The binder covers a patch of Yarrowia ubiquitin-related modifier 1 made up of one face of a helix, the loop leading into it and the edge of a second loop. The starting design was a 116-residue nanobody.

Target sequence: MQITVEFSGGLETAFDGNKKHVLDVPEGSSVNWLLHHMVETLMPDHKREEGKNIFLQDESVRPGVLVLINDSDWELEGEDQYILQPRDVIIFASTLHGG

Starting nanobody: QVQLVESGGGLVQPRGSLRLSCAASGFTVRHAVMSWYRQAPGKEREMVSTIGDGGGGENYSDSVKGRFTISRDNAKNTVYLHMNSLKPEDTAVYYCNAHYYSGNPWGQGTQVTVSS

In silico complex, binder last:
């Protein structure tokens, strides 16, 4: 099934500056599966450790990363255990400022 | 080495039952989307059932709903397909498939034959 992922607030630097990605993912996959899939398939091998460090902590997104699932804060949808649906739009935005 | 090995296929009478097993090695089934597909002679491979990572997101094709059940045993790193009320049209080679973070392995298949 097809979904869209968008990055902003500097997170796109972990994905070669590409802000929008259209992905084909298996039915039944969770957002947690999606996080790890993107690290392993969308981050370049030589930058993967650095990119993972700005995106993930403790197997989920870092504190200060806002996650929207179809314009709703993922906390309302079950966070990283949300089961992806066809045509979902998942937005990851860093809210970190200099400090 | 990543591997999926199916077992439990065989010859069964109509309305009979079978349990297929898919043993995984080289990755943990808990972190993968696990699926069963089947292919009858002269037909395209079709999805039968899927179970999501973490155990949610079970899905079934219309042709098997209410008759087949997918399940996962994380301790044995194994996925099952419990098949009940079998029909001749269920005759096929059944394949296990996984989508783990960066890999998509297939098993070799196990034959299920339902004869009158």
């Amino acid at each position: 099934m097809q979904i869209t992922v968008e990055f902003s607030g500097g997170l796109e630097t972990a994905f070669d500056g590409n802000k929008k990605h259209v992905l084909d993912v298996p039915e039944g996959s969770s957002v947690n599966w999606l996080l790890h899939h993107m690290v392993e398939t969308l981050m370049p091998d030589h930058k993967r450790e650095e990119g993972k460090n700005i995106f993930l902590q403790d197997e989920s997104v870092r504190p200060g990363v806002l996650v929207l699932i179809n314009d709703s804060d993922w906390e309302l949808e079950g966070e990283d255990q949300y089961i992806l649906q066809p045509r979902d739009v998942i937005i990851f935005a860093s809210t970190l400022h200099g400090g | 080495q990543v591997q999926l090995v199916e077992s439990g296929g065989g010859l069964v009478q109509p309305r009979g039952s079978l349990r297929l097993s898919c043993a995984a090695s080289g990755f943990t089934v808990r972190h993968a989307v696990m699926s069963w597909y089947r292919q009858a002679p002269g037909k395209e491979r079709e999805m039968v059932s899927t179970i999501g990572d973490g155990g949610g997101g079970e899905n079934y094709s219309d042709s098997v709903k209410g008759r087949f059940t997918i399940s996962r045993d994380n301790a044995k790193n194994t996925v099952y397909l419990h098949m009940n009320s079998l029909k001749p049209e269920d005759t096929a080679v059944y394949y296990c498939n996984a989508h783990y973070y960066s890999g998509n392995p297939w098993g070799q298949g196990t034959q299920v034959t339902v004869s009158s």

Positions are numbered sequentially along each chain, rather than by an antibody scheme. The target's helix presented W33, H36, H37 and E40, its first loop P26 to S30, and its second loop Q81 and I83. All structures and outcomes here come from prediction, and no affinity was measured. Each step mutated the nanobody and was compared with the reference, the best design up to that point.

## Step 1: G103->L

G103, in CDR3, had no stable contact with the target. Leucine here was predicted to be beneficial and entered the reference. L103 made no lasting contact either, but the backbone of neighbouring S102 gained a hydrogen bond to target E40. Replacing a flexible glycine may have steadied the loop.

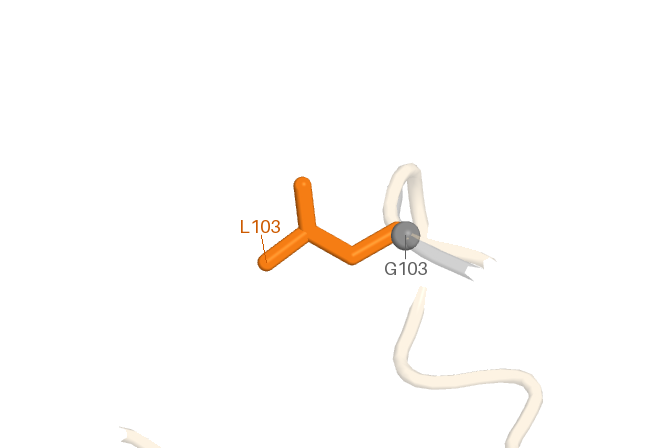
G103->L, with no target residue near enough to draw; close-ups show old side chains in gray, new ones in orange and target residues in blue. Throughout, dashed lines are the polar contacts of just the one model drawn; some don't hold up in repeat predictions, and the text doesn't count them.

## Step 2: D53->N/G56->R/Y101->R

In CDR2, D53 hydrogen-bonded to the side chain and backbone of target S30 and lay against W33, while G56 grazed target G28. In CDR3, Y101 rested on target W33, H36 and E40, with a backbone hydrogen bond to H37. Predicted affinity was far lower, and the reference stood. The variant could not be placed reliably on the target, and no one mutation could be blamed.

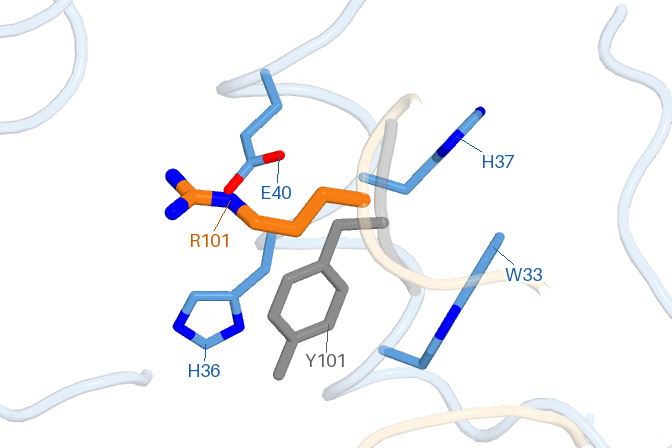
Y101->R, laid onto the earlier pose, with target W33, H36, H37 and E40.

## Step 3: G54->L

G54, in CDR2, lacked any steady contact. The mutation was predicted to be neutral and was not kept. Leucine reached target S30 and Q81, but these polar residues probably offered little reward for a hydrophobic side chain.

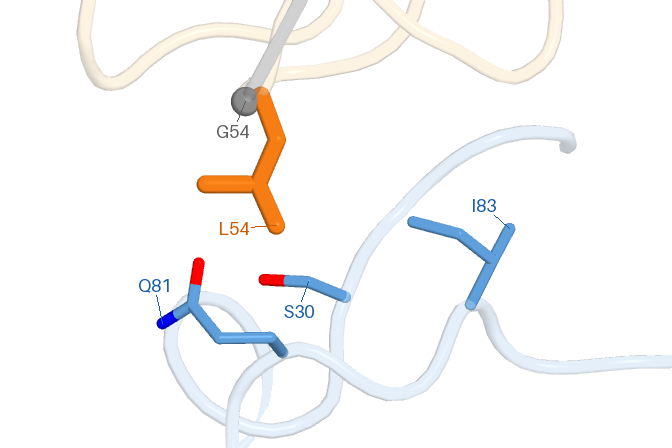
G54->L with target S30, Q81 and I83.

## Step 4: G57->V

G57, also in CDR2, only brushed target G28 and I83. The valine variant ranked higher and became the reference. V57 packed against I83, a pairing of branched aliphatic side chains that plausibly buried some exposed hydrophobic surface.

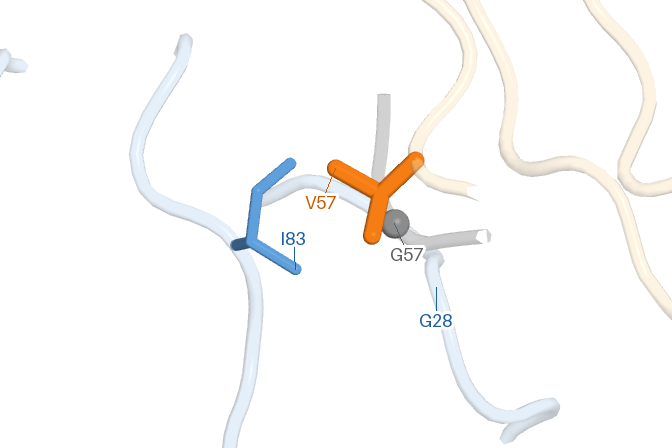
G57->V with target G28 and I83.

## Step 5: V33->Y/Y100->F/Y101->F

The nanobody's V33, in CDR1, sat on target P26 and S29. Y100 lightly touched target W33 and E40, and Y101 lay along the helix. The combination was expected to reduce affinity sharply and was discarded. No dependable pose emerged. Crowding at position 33 and the loss of the tyrosine hydroxyls were both possible causes.

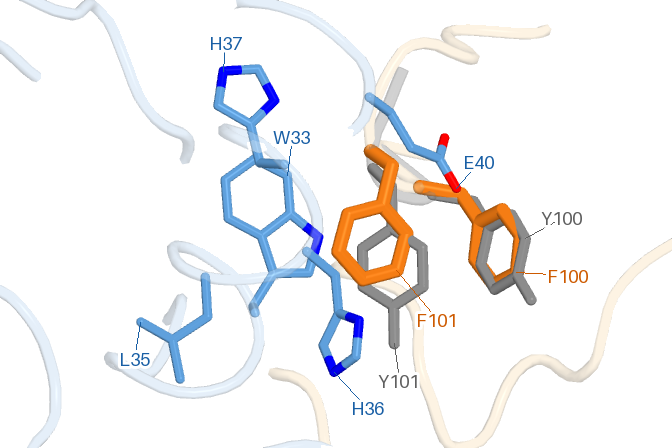
Y100->F and Y101->F, laid onto the earlier pose, with target W33, L35, H36, H37 and E40.

## Step 6: S102->R

S102 packed against target E40 and hydrogen-bonded to it through both side chain and backbone. The predicted effect was strongly negative, leaving the reference unchanged. Arginine still touched E40 but formed neither hydrogen bond, and it came close to target R48. Repulsion between the positive charges probably outweighed any attraction to the glutamate.

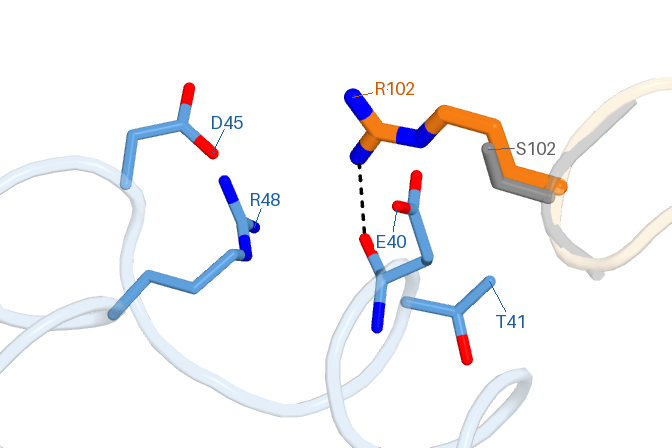
S102->R with target E40, T41, D45 and R48.

## Step 7: D53->Y/N59->E/Y101->S

These mutations replaced D53, which bonded to target S30, N59, which by now only skimmed target E27 and G28, and Y101 on the helix. The variant ranked far lower and was dropped. Its position on the target was uncertain. Two well-connected side chains had changed and an acid had been introduced near E27, so the causes could not be separated.

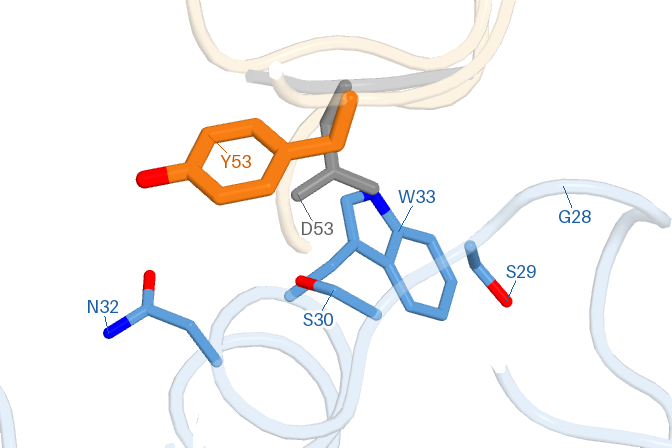
D53->Y, laid onto the earlier pose, with target G28, S29, S30, N32 and W33.

## Step 8: D53->S

Here D53 alone was changed, at its contact with target S30 and W33. Serine was predicted to be highly deleterious, so aspartate stayed. No convincing complex was modelled. A short hydroxyl side chain probably could not replace a carboxylate that engaged both the side chain and backbone of S30.

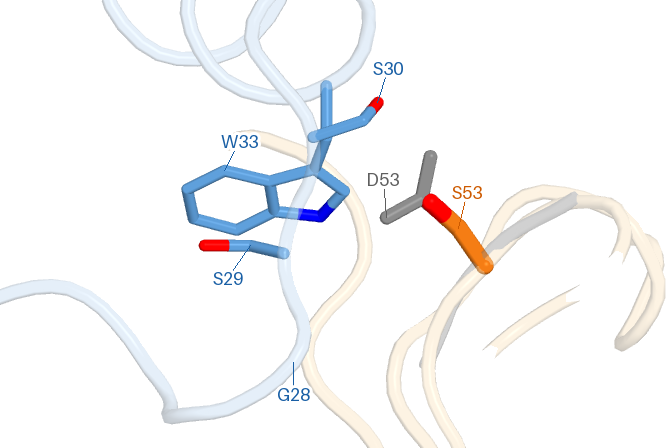
D53->S, laid onto the earlier pose, with target G28, S29, S30 and W33.

## Step 9: D53->Q

Glutamine put a longer, neutral amide in place of the aspartate bonded to target S30. Predicted affinity fell steeply, and the reference was retained. Again the pose was unreliable. Together with serine, this suggested that polarity was not enough and that the site needed aspartate's reach, its charge or both.

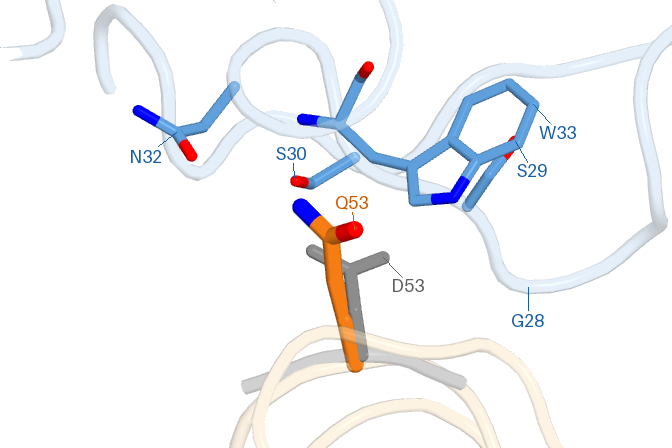
D53->Q, laid onto the earlier pose, with target G28, S29, S30, N32 and W33.

## Step 10: Y101->T

Y101 spanned target W33, H36 and E40. With threonine, the design ranked much lower and was set aside. T101 kept the backbone bond to H37 and the packing on E40, but lost W33 and H36. S102 also lost both hydrogen bonds to E40, although binder V33 gained contact with target W33. The tyrosine seemed both to cover the helix and to position its neighbour.

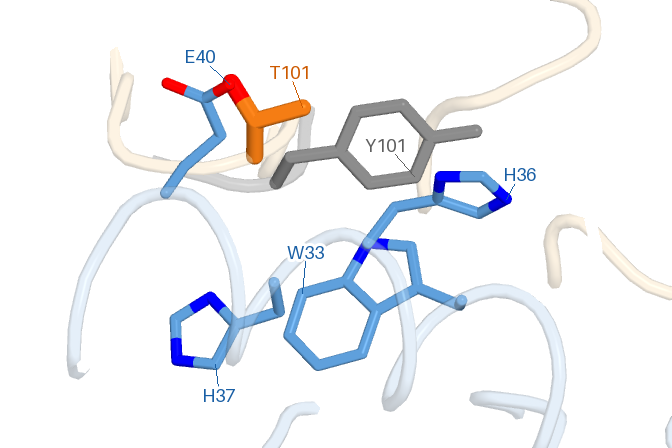
Y101->T with target W33, H36, H37 and E40.

## Step 11: D53->Q/Y100->P/Y101->D

This step changed D53 at target S30, Y100 at the fringe of target W33 and E40, and Y101 on the helix. The predicted effect was severely negative, and nothing was carried forward. The complex had no well-defined arrangement. D53->Q had done as much by itself, so little could be learned about the other two mutations.

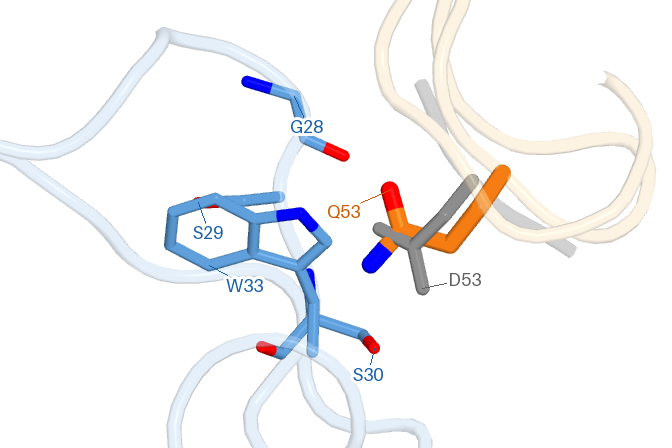
D53->Q, laid onto the earlier pose, with target G28, S29, S30 and W33.

## Step 12: H99->Y

H99, in CDR3, leaned on target P26 and used its backbone to hydrogen-bond to target W33. Tyrosine was expected to reduce affinity and was not adopted. It preserved both interactions and added packing on W33, so the contacts did not explain the decline.

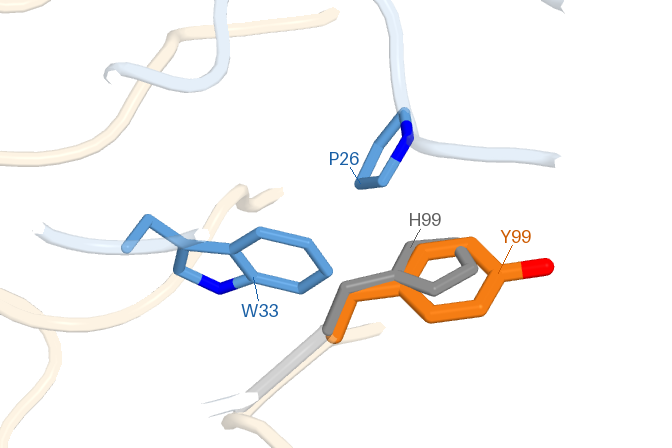
H99->Y with target P26 and W33.

## Step 13: G52->L

G52, in CDR2, made glancing contact with target G28. Predicted affinity was much lower with leucine, and glycine remained. The nanobody no longer settled into a clear pose. There may have been no room for the side chain beside the target loop, or it may have displaced the adjacent D53.

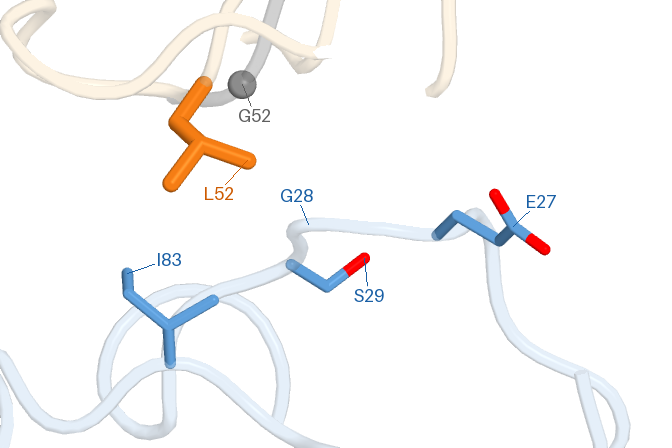
G52->L with target E27, G28, S29 and I83.

## Step 14: Y101->L

Leucine replaced the ring lying on target W33, H36 and E40. It was predicted to be strongly deleterious, and the reference held. L101 retained H36, E40 and the backbone bond to H37, but not W33. As with threonine, binder V33 picked up target W33 while S102 lost its bonds to E40. Aliphatic bulk was apparently no substitute for tyrosine.

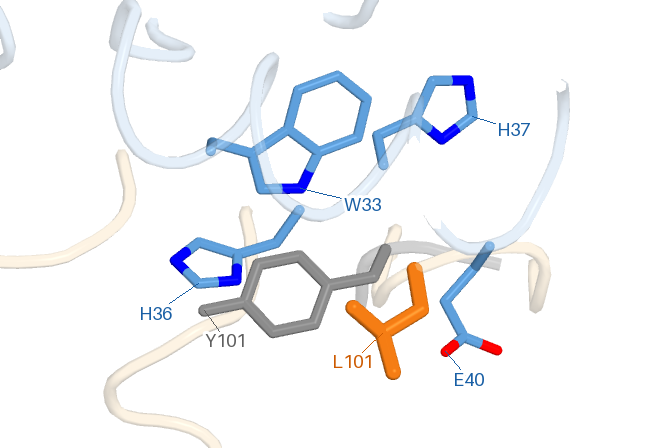
Y101->L with target W33, H36, H37 and E40.

## Step 15: V29->T/H99->G/Y101->F

The nanobody's V29, in CDR1, had no persistent contact, whereas H99 touched target P26 and W33, and Y101 covered the helix. The variant ranked far below the reference and was abandoned. No trustworthy pose was found. Since Y101->F again came with other mutations, the value of the tyrosine hydroxyl remained unknown.

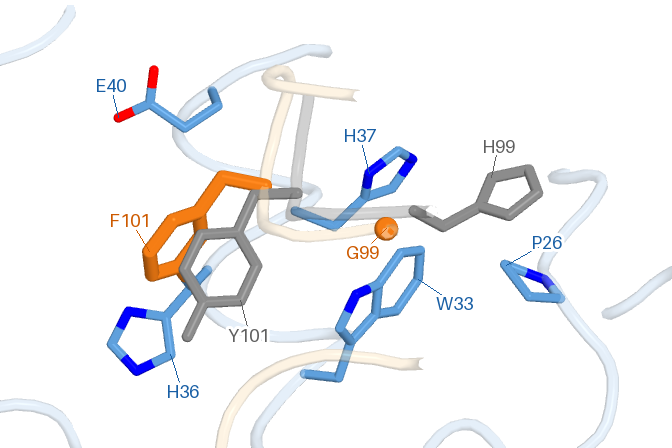
H99->G and Y101->F with target P26, W33, H36, H37 and E40.

## Step 16: Y101->A

Alanine cut Y101 back to a methyl group where it had met target W33, H36 and E40. The mutation was expected to reduce affinity greatly and was rejected. Unlike threonine and leucine, alanine gave no credible pose, probably because too little side chain remained to pack against the helix.

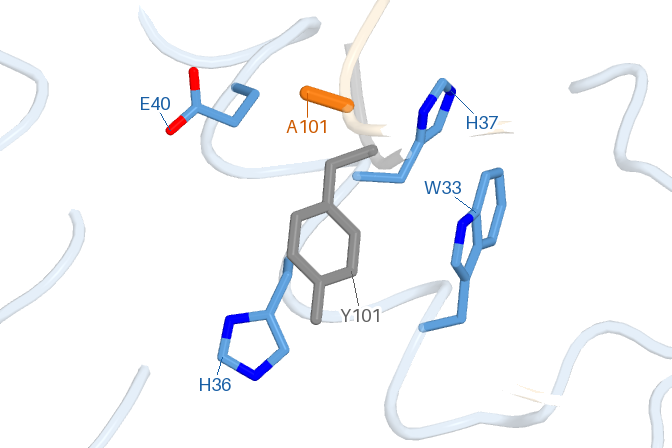
Y101->A with target W33, H36, H37 and E40.

## Step 17: S102->A

This mutation removed the hydroxyl of S102, one of its links to target E40. Predicted affinity was about the same, and the reference kept serine. A102 still packed against E40 without either hydrogen bond. Those bonds therefore seemed dispensable, which pointed to charge or bulk as arginine's problem, and to lost packing as the main cost at position 101.

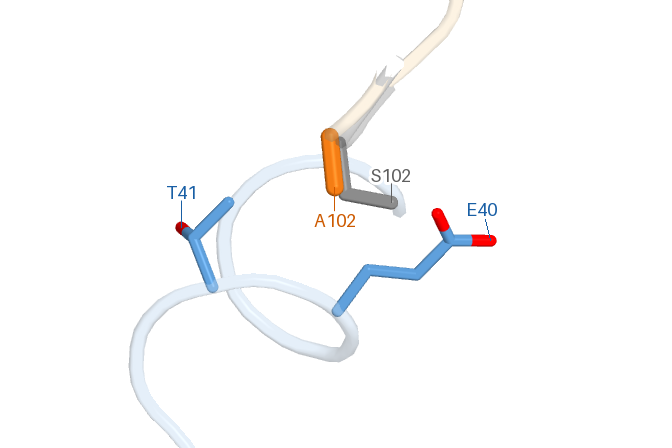
S102->A with target E40 and T41.

## Step 18: H31->K/M34->V/G55->R

In CDR1, H31 just reached target W33, while M34 had no regular contact; nor did G55 in CDR2. Together the mutations were expected to enhance affinity, and all were kept. K31 remained marginal at W33, V34 stayed off the target, and R55 grazed target Q81 and I83. Such faint contacts did not account for the gain, and none of the mutations was tested alone.

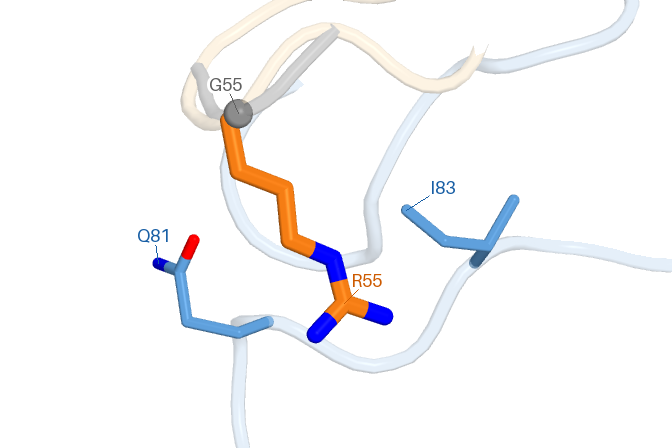
G55->R with target Q81 and I83.

## The final design

The best design carried H31->K/M34->V/G55->R/G57->V/G103->L. It ranked far higher than the start, with a confidently predicted interface.

Final nanobody: QVQLVESGGGLVQPRGSLRLSCAASGFTVRKAVVSWYRQAPGKEREMVSTIGDGRGVENYSDSVKGRFTISRDNAKNTVYLHMNSLKPEDTAVYYCNAHYYSLNPWGQGTQVTVSS

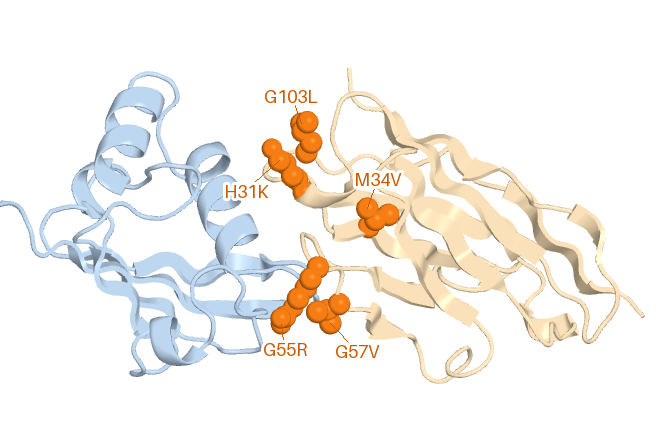
The final complex, with the target in pale blue, the binder in pale orange and side chains that differ from the start as orange spheres.

## What the target wants

The predictions favored keeping two nanobody side chains above all: D53, hydrogen-bonded to target S30, and Y101, spread over target W33, H36 and E40. Between them, binder V33 and H99 covered target P26, with histidine preferred to tyrosine at 99. Position 52 did far better as glycine than as leucine, and position 102 suited a small residue, serine or alanine, against target E40.

Predicted gains came at the margins, from valine at 57 against target I83, leucine at 103 behind the contact with E40, and K31, V34 and R55 as a set. The predictions argued against serine or glutamine at 53, smaller nonaromatic residues at 101, and a long positive side chain at 102 near target R48.